Tuning a minibinder against a TetR family domain

An aspartate near the start of a target helix sits in the midst of this binding site, with tyrosine, arginine and leucine side chains from the binder gathered around it. The target is an Actinomycetes protein annotated as a transcriptional regulator TetR C-terminal Proteobacteria type domain-containing protein, and the binder is a helical miniprotein of 79 residues.

Target sequence: MDLPEDLVAFSRDRVAAVAEFPDHFALVRTLEAEVTRIPPPVLEEWLAAGPQSAHRRLAPYLQRIADRGLLAFDDAEQAADHFNLLTITPVLQRSFYGVIPLPQAAADQIIVSGVRAFLRLYGA

Starting binder: SKFEYKYYSDVRHRAFEALAKKMSPEEFRAVYLAYANYLIRTGVVDAAGEARLNAVDPNDPDYAVKAFKLLLEILDELH

Here is the predicted structure of the unmutated complex.
Amino acid sequence: MDLPEDLVAFSRDRVAAVAEFPDHFALVRTLEAEVTRIPPPVLEEWLAAGPQSAHRRLAPYLQRIADRGLLAFDDAEQAADHFNLLTITPVLQRSFYGVIPLPQAAADQIIVSGVRAFLRLYGA
Amino acid sequence: SKFEYKYYSDVRHRAFEALAKKMSPEEFRAVYLAYANYLIRTGVVDAAGEARLNAVDPNDPDYAVKAFKLLLEILDELH
Repeated sequence: MDLPEDLVAFSRDRVAAVAEFPDHFALVRTLEAEVTRIPPPVLEEWLAAGPQSAHRRLAPYLQRIADRGLLAFDDAEQAADHFNLLTITPVLQRSFYGVIPLPQAAADQIIVSGVRAFLRLYGA
Repeated sequence: SKFEYKYYSDVRHRAFEALAKKMSPEEFRAVYLAYANYLIRTGVVDAAGEARLNAVDPNDPDYAVKAFKLLLEILDELH
């Protein structure tokens, strides 16, 4: 296992999903653009069905890496949230969820930087 | 992948159900139109899909519910 390379590859795959599923990420953007029309319980159902469900798969993956002594944290869900915010979220925000193409090099720079920061926080 | 697309499709159908149930008809229609018009403008929904959506009667009191449901069916057919 090459942990930095594996984490970069994971983030690249999640970012690539934006181009693969434009109908889904268009819905994400539509809900954000129309947020003042949407009752909070609907927004909570949306968060539970989508983004929070995706984070649930990342946390067990990080926990398995920590069990091998390569990461250290008390809360795998929190570590997963931090990882996402440092790597994937900035790419999605800068590209408006795929509306404006972000060059591969710019996306990679963000992802690599985020993975390095994550490992400074959680690397064992 | 077919598994990953099924996940996204399930999320969209659940969003549709929650929006339809809990929003006023006027605001639900606004959300539908914003979403559908973007998909048409960007070519995600092609001319045939647009024609199917345009066949839904805009004067039907259930227009936006019927149109949004049809839109999700069109998107599922693409994958």

All structures and effects here are computed, not measured, and come from comparing predicted interfaces. Each design makes one or more mutations in the working design, meaning the best binder so far, and is judged against it.

The first design is Met23Tyr. This methionine lies in the loop after the binder's first helix, against the target's Arg37, Ile38 and Pro39. The mutation is predicted to be strongly deleterious and is dropped. No reliable binding pose emerges, so there are no new contacts to inspect, but a rigid ring may not fit where a flexible methionine does.

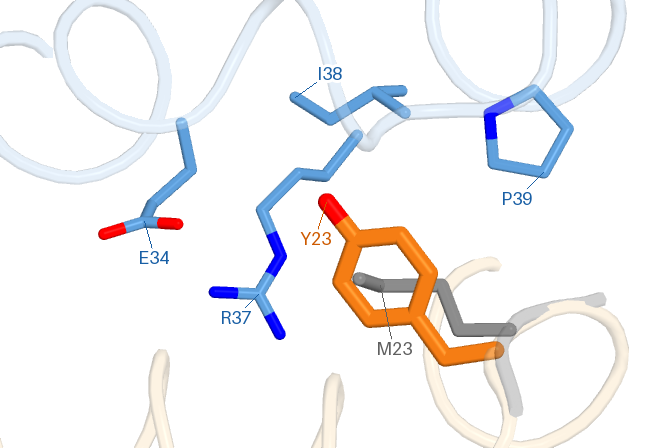
Met23Tyr, with the old side chain in gray, the new one in orange, and target residues Glu34, Arg37, Ile38 and Pro39 in blue. In every panel, a dashed line is a polar contact in that particular model; the text counts only contacts that most of the models share.

Glu27Asp shortens an acidic side chain in the binder's second helix that rests against the target's Arg37. It ranks better and becomes the working design. The aspartate keeps that contact and adds a salt bridge to the arginine, while the binder's Tyr38 gains a hydrogen bond to target Arg29. The new charge pair is a likely source of the gain.

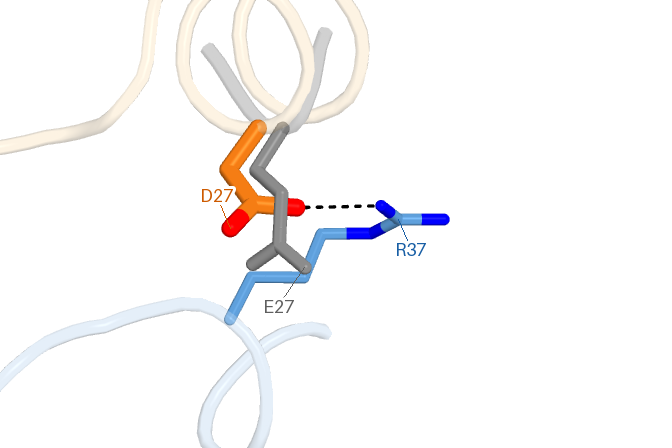
Glu27Asp beside the target's Arg37.

Ala15Leu enlarges a first-helix residue that touches the target's Trp46. The effect is predicted to be neutral, so alanine stays. Leucine reaches target Leu27 and Leu31 as well as Trp46, but the binder's Leu19 loses its own contact with Leu31. The larger side chain may mostly redistribute the hydrophobic packing.

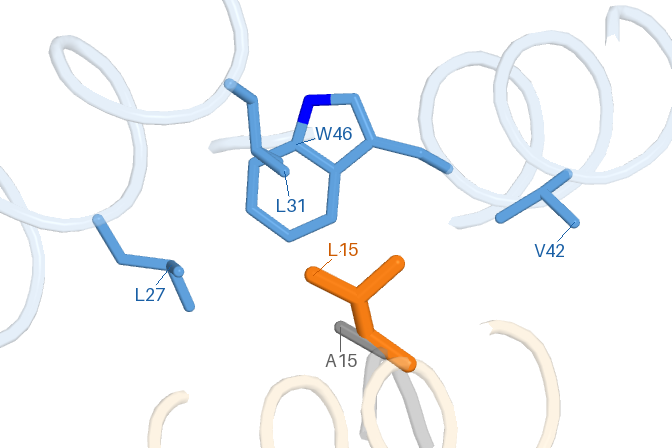
Ala15Leu among target residues Leu27, Leu31, Val42 and Trp46.

Tyr35Gly removes a second-helix side chain that lies across the target's Ala26, Leu27 and Thr30 and hydrogen bonds to the backbone of Asp23, the central aspartate. It scores far below the working design. Glycine only grazes Thr30, and the lost packing and hydrogen bond probably explain the drop. Glycine also tends to loosen helices.

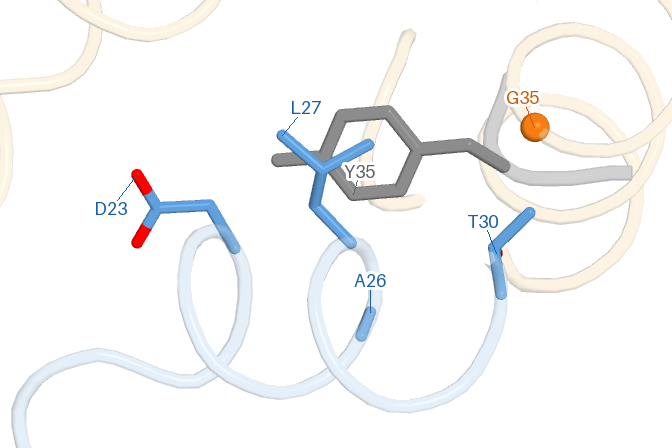
Tyr35Gly with the target's Asp23, Ala26, Leu27 and Thr30.

His79Met changes the binder's last residue, which brushes the target's Glu20, Phe21 and Asp23. Predicted affinity is about the same, and histidine is retained. Methionine finds no consistent partner, which suggests that this end of the chain contributes little here.

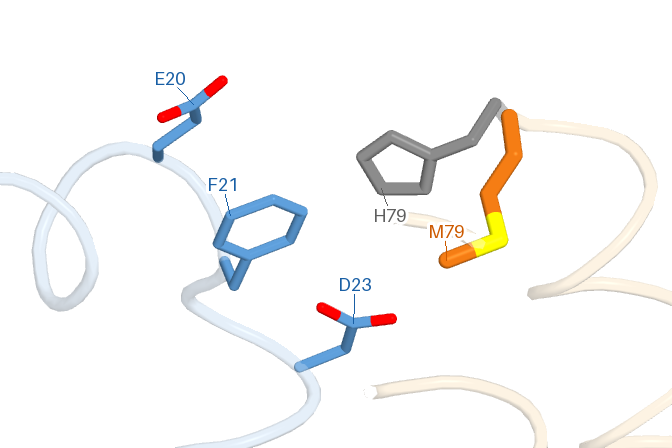
His79Met near target residues Glu20, Phe21 and Asp23.

Next comes Glu4Trp + Ala30Tyr + Tyr35Arg. In the first helix, Glu4 touches the target's Phe21 and pairs with its Arg14 and Arg57, though it also lies near the target's acidic Asp13 and Glu20. In the second, Ala30 meets target Arg37, and Tyr35 covers the patch around target Leu27. The combination ranks far worse. Trp4 settles against target Phe10, Asp13 and Arg14, and Tyr30 still meets Arg37. Arg35 keeps the backbone hydrogen bond and forms a salt bridge with target Asp23, but gives up Ala26 and Thr30. Losing the Tyr35 ring is a plausible cause, although the three effects cannot be separated.

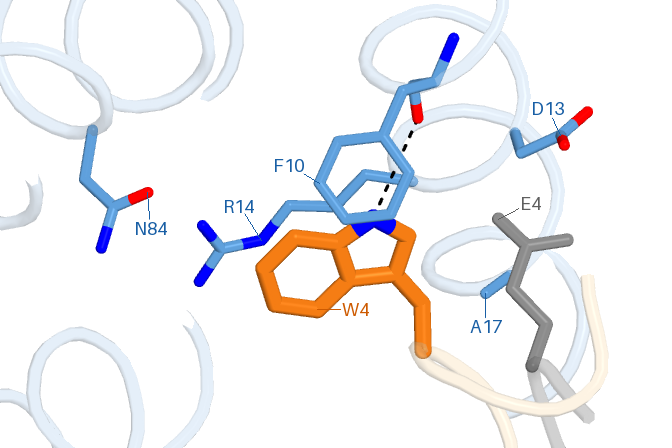
Glu4Trp with the target's Phe10, Asp13, Arg14 and Ala17, the old binder laid onto the new pose.

Val31Arg puts a long, positive side chain where a second-helix valine touches the target's Glu34. Predicted affinity is much lower, and the binder cannot be placed on the target with confidence. An opposite charge nearby does not guarantee a useful pair, and this spot may only have room for something compact.

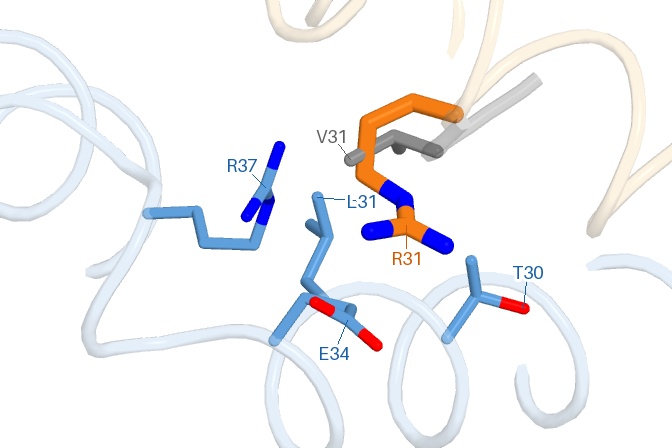
Val31Arg with target residues Thr30, Leu31, Glu34 and Arg37.

Asp27Trp replaces the aspartate paired with the target's Arg37 by a large aromatic residue. This design scores far below the working one. Tryptophan still lies against the arginine, but the salt bridge is gone, and the binder's Ala30 and Ala34 lose touch with target Arg37 and Glu34, respectively. Both the missing charge and the added bulk may be responsible.

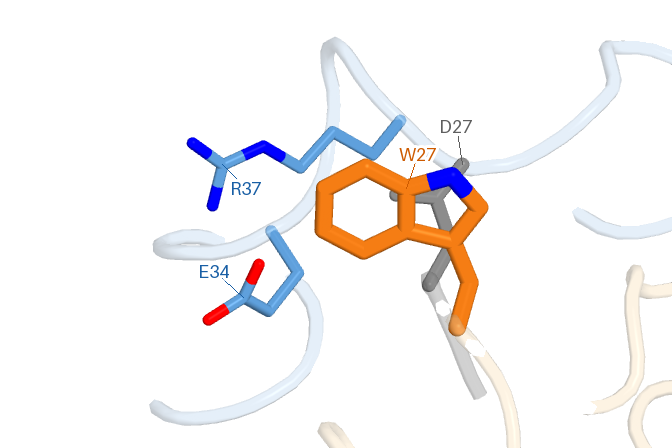
Asp27Trp next to the target's Glu34 and Arg37.

Arg12Trp + Arg14Phe + Ala34Lys spans the first two helices. The binder's Arg12 pairs with target Asp23 and touches Leu27, its Arg14 skims target Ala49, and its Ala34 meets target Glu34. Together the mutations are predicted to be neutral, and none is kept. Trp12 touches Asp23 without a charge pair, Phe14 has no steady partner, and Lys34 reaches target Thr30 and forms a salt bridge with Glu34. Gains and losses may cancel.

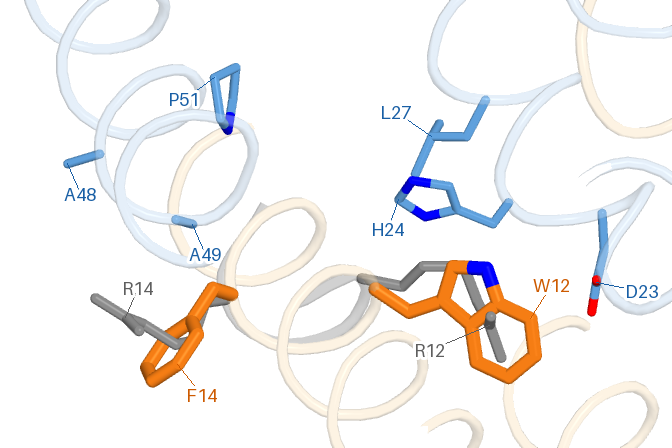
Arg12Trp and Arg14Phe with target residues including Asp23, His24, Leu27 and Ala49.

Tyr38Asp alters a second-helix tyrosine that leans on the target's Ala26 and Arg29 and hydrogen bonds to the latter. The mutation is predicted to be beneficial and joins Glu27Asp in the working design. Aspartate forms a salt bridge with Arg29, while the binder's Leu39 takes up the contact with Ala26. A full negative charge seems to suit this arginine better than a hydroxyl group does.

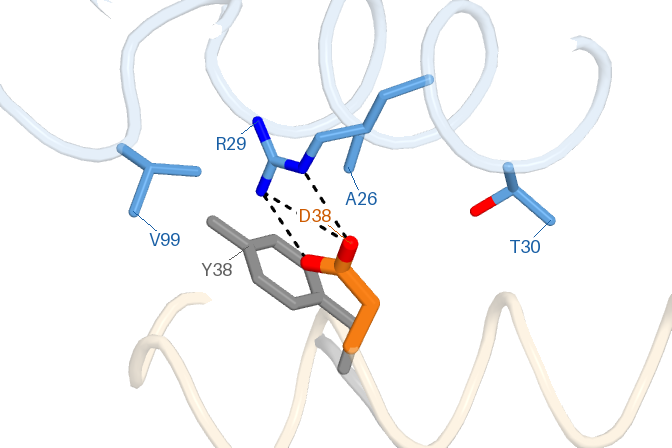
Tyr38Asp with the target's Ala26, Arg29, Thr30 and Val99.

Lys22Glu reverses a charge at the end of the first helix, where lysine touches the target's Val42 and pairs with its Glu45. The ranking hardly moves, and lysine stays. Glutamate keeps the Val42 contact and loses the salt bridge, so that pair appears to be worth little, perhaps because water competes for it.

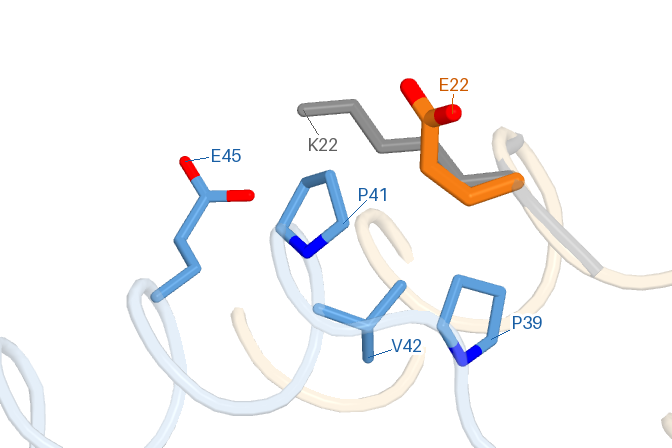
Lys22Glu near target residues Pro39, Pro41, Val42 and Glu45.

Lys22Pro + Tyr35Leu + Asp38Glu changes that same lysine, the tyrosine lying over target Ala26, Leu27 and Thr30, and the aspartate paired with target Arg29. The set is predicted to be strongly deleterious and yields no dependable pose. Proline can distort a helix, and leucine cannot supply the tyrosine's hydrogen bond. The result fits the other losses of Tyr35, but no single mutation can be blamed.

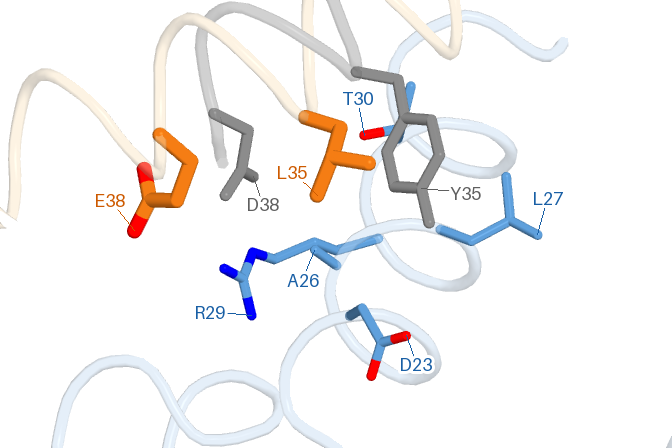
Tyr35Leu and Asp38Glu laid onto the earlier design's pose, with the target's Asp23, Ala26, Leu27, Arg29 and Thr30.

Val11Ile adds a carbon to a first-helix residue that sits against the target's Trp46. It scores level with the working design and is not adopted. Isoleucine also reaches target His24, but the binder's Ala18 and His79 lose their contacts with target Glu45 and Phe21, possibly offsetting the extra packing.

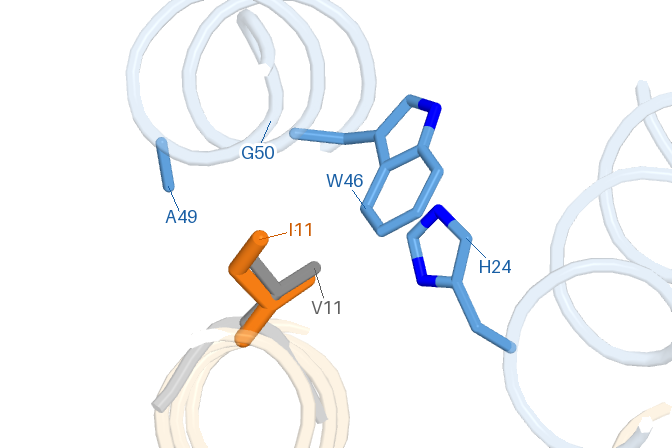
Val11Ile among the target's His24, Trp46, Ala49 and Gly50.

Glu4Tyr replaces the glutamate that rests on target Phe21, close to the like charge of target Glu20. Predicted affinity is essentially unchanged, so glutamate remains. Tyrosine removes the close approach of two acids and spreads over the target's Arg14, Ala17 and Phe21. These contacts do not explain why there is no gain.

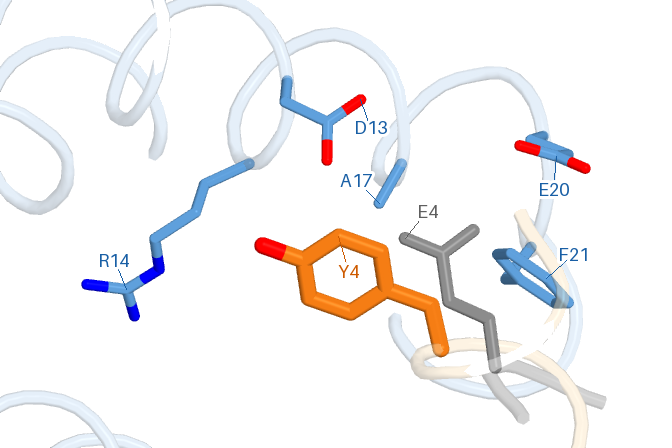
Glu4Tyr with target residues Asp13, Arg14, Ala17, Glu20 and Phe21.

Leu19Phe brings an aromatic ring to a first-helix position touching the target's Leu31 and Val42. It ranks about the same and is set aside. Phenylalanine meets the same residues, which suggests that this hydrophobic patch accepts more than one shape.

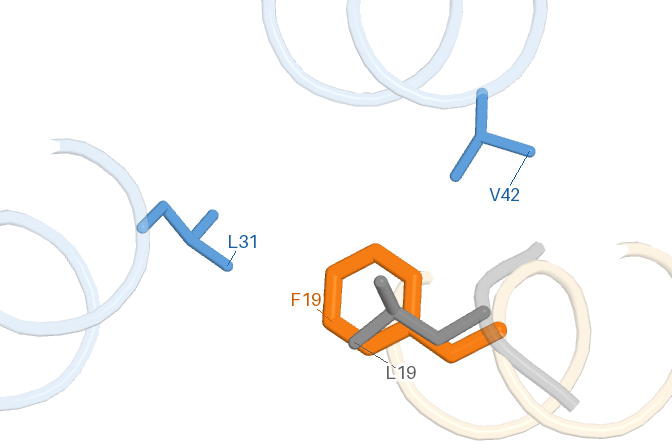
Leu19Phe beside the target's Leu31 and Val42.

Tyr5Ala + Val11Ile + Leu19Met runs along the first helix, where Tyr5 touches target Phe21, Val11 touches target Trp46, and Leu19 meets target Leu31 and Val42. The combination scores above the working design and replaces it. Ala5 still touches Phe21, Ile11 fits against the target's His24, Trp46, Ala49 and Gly50, and Met19 makes only light contact with Leu31 and Val42. Fuller packing at position 11 may help, but Val11Ile alone is neutral, so the gain appears to need at least one of the other mutations.

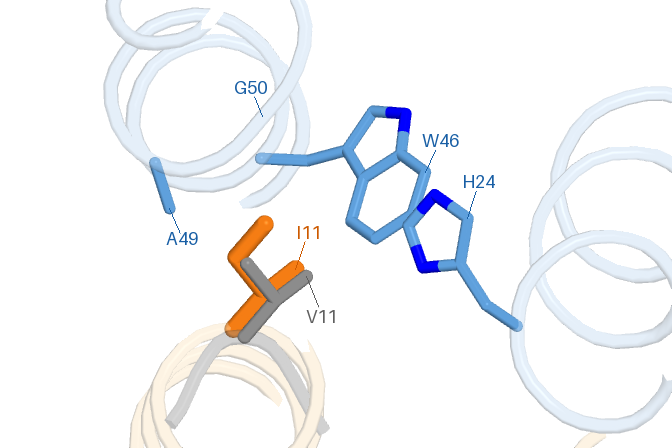
Val11Ile with target residues His24, Trp46, Ala49 and Gly50.

Asp27Glu lengthens the acid paired with the target's Arg37, restoring the starting residue. This is predicted to be neutral, and aspartate is kept. Here glutamate forms the salt bridge that it lacks in the starting binder. Making the pair therefore seems to matter more than which acid makes it.

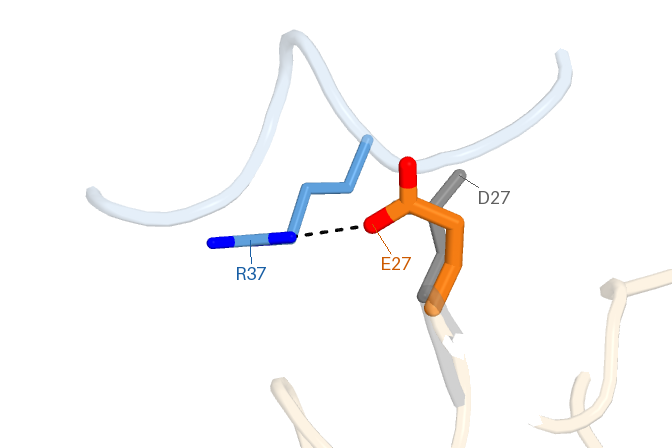
Asp27Glu beside the target's Arg37.

Ala34Arg extends the small second-helix residue that touches target Glu34. The design ranks alongside the working one, so alanine stays. Arginine lies against the target's Thr30, Ala33 and Glu34 and forms a salt bridge with the last. The cost of ordering and desolvating a long charged side chain may use up what those contacts provide.

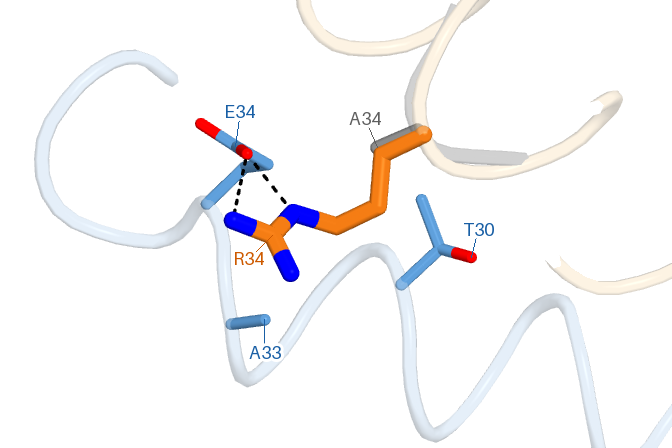
Ala34Arg with the target's Thr30, Ala33 and Glu34.

The best design overall carries Tyr5Ala + Val11Ile + Leu19Met + Glu27Asp + Tyr38Asp. It ranks far better than the starting binder, and its interface is predicted with confidence.

Final binder: SKFEAKYYSDIRHRAFEAMAKKMSPEDFRAVYLAYANDLIRTGVVDAAGEARLNAVDPNDPDYAVKAFKLLLEILDELH

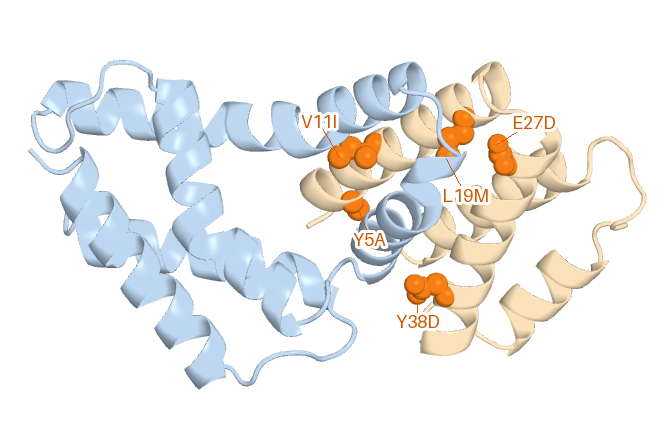
The whole final complex, with the target in pale blue, the binder in pale orange, and side chains that differ from the start as orange spheres.

Against this target, the predictions favor a binder anchored by its second helix. Tyr35 covers the target's Ala26, Leu27 and Thr30 and hydrogen bonds to the Asp23 backbone, and every design that replaces it ranks far worse. On either side, acids at binder positions 27 and 38 pair with target Arg37 and Arg29. Aspartate serves at both, and glutamate does as well at 27 when it makes the salt bridge. A compact valine at 31 and a flexible methionine at 23 are also favored, though each is compared with only one alternative.

Along the first helix, the favored design sets Tyr8, Ile11 and Ala15 against the target's Phe21, His24 and Trp46, with alanine at 5 and methionine at 19 accompanying the isoleucine. This face tolerates several hydrophobic substitutions, but extra bulk alone brings no predicted gain. Salt bridges from binder positions 22 and 34 appear optional. The changes to avoid, by these predictions, are a large ring at 23 or 27, a long charged side chain at 31, and the loss of the tyrosine at 35.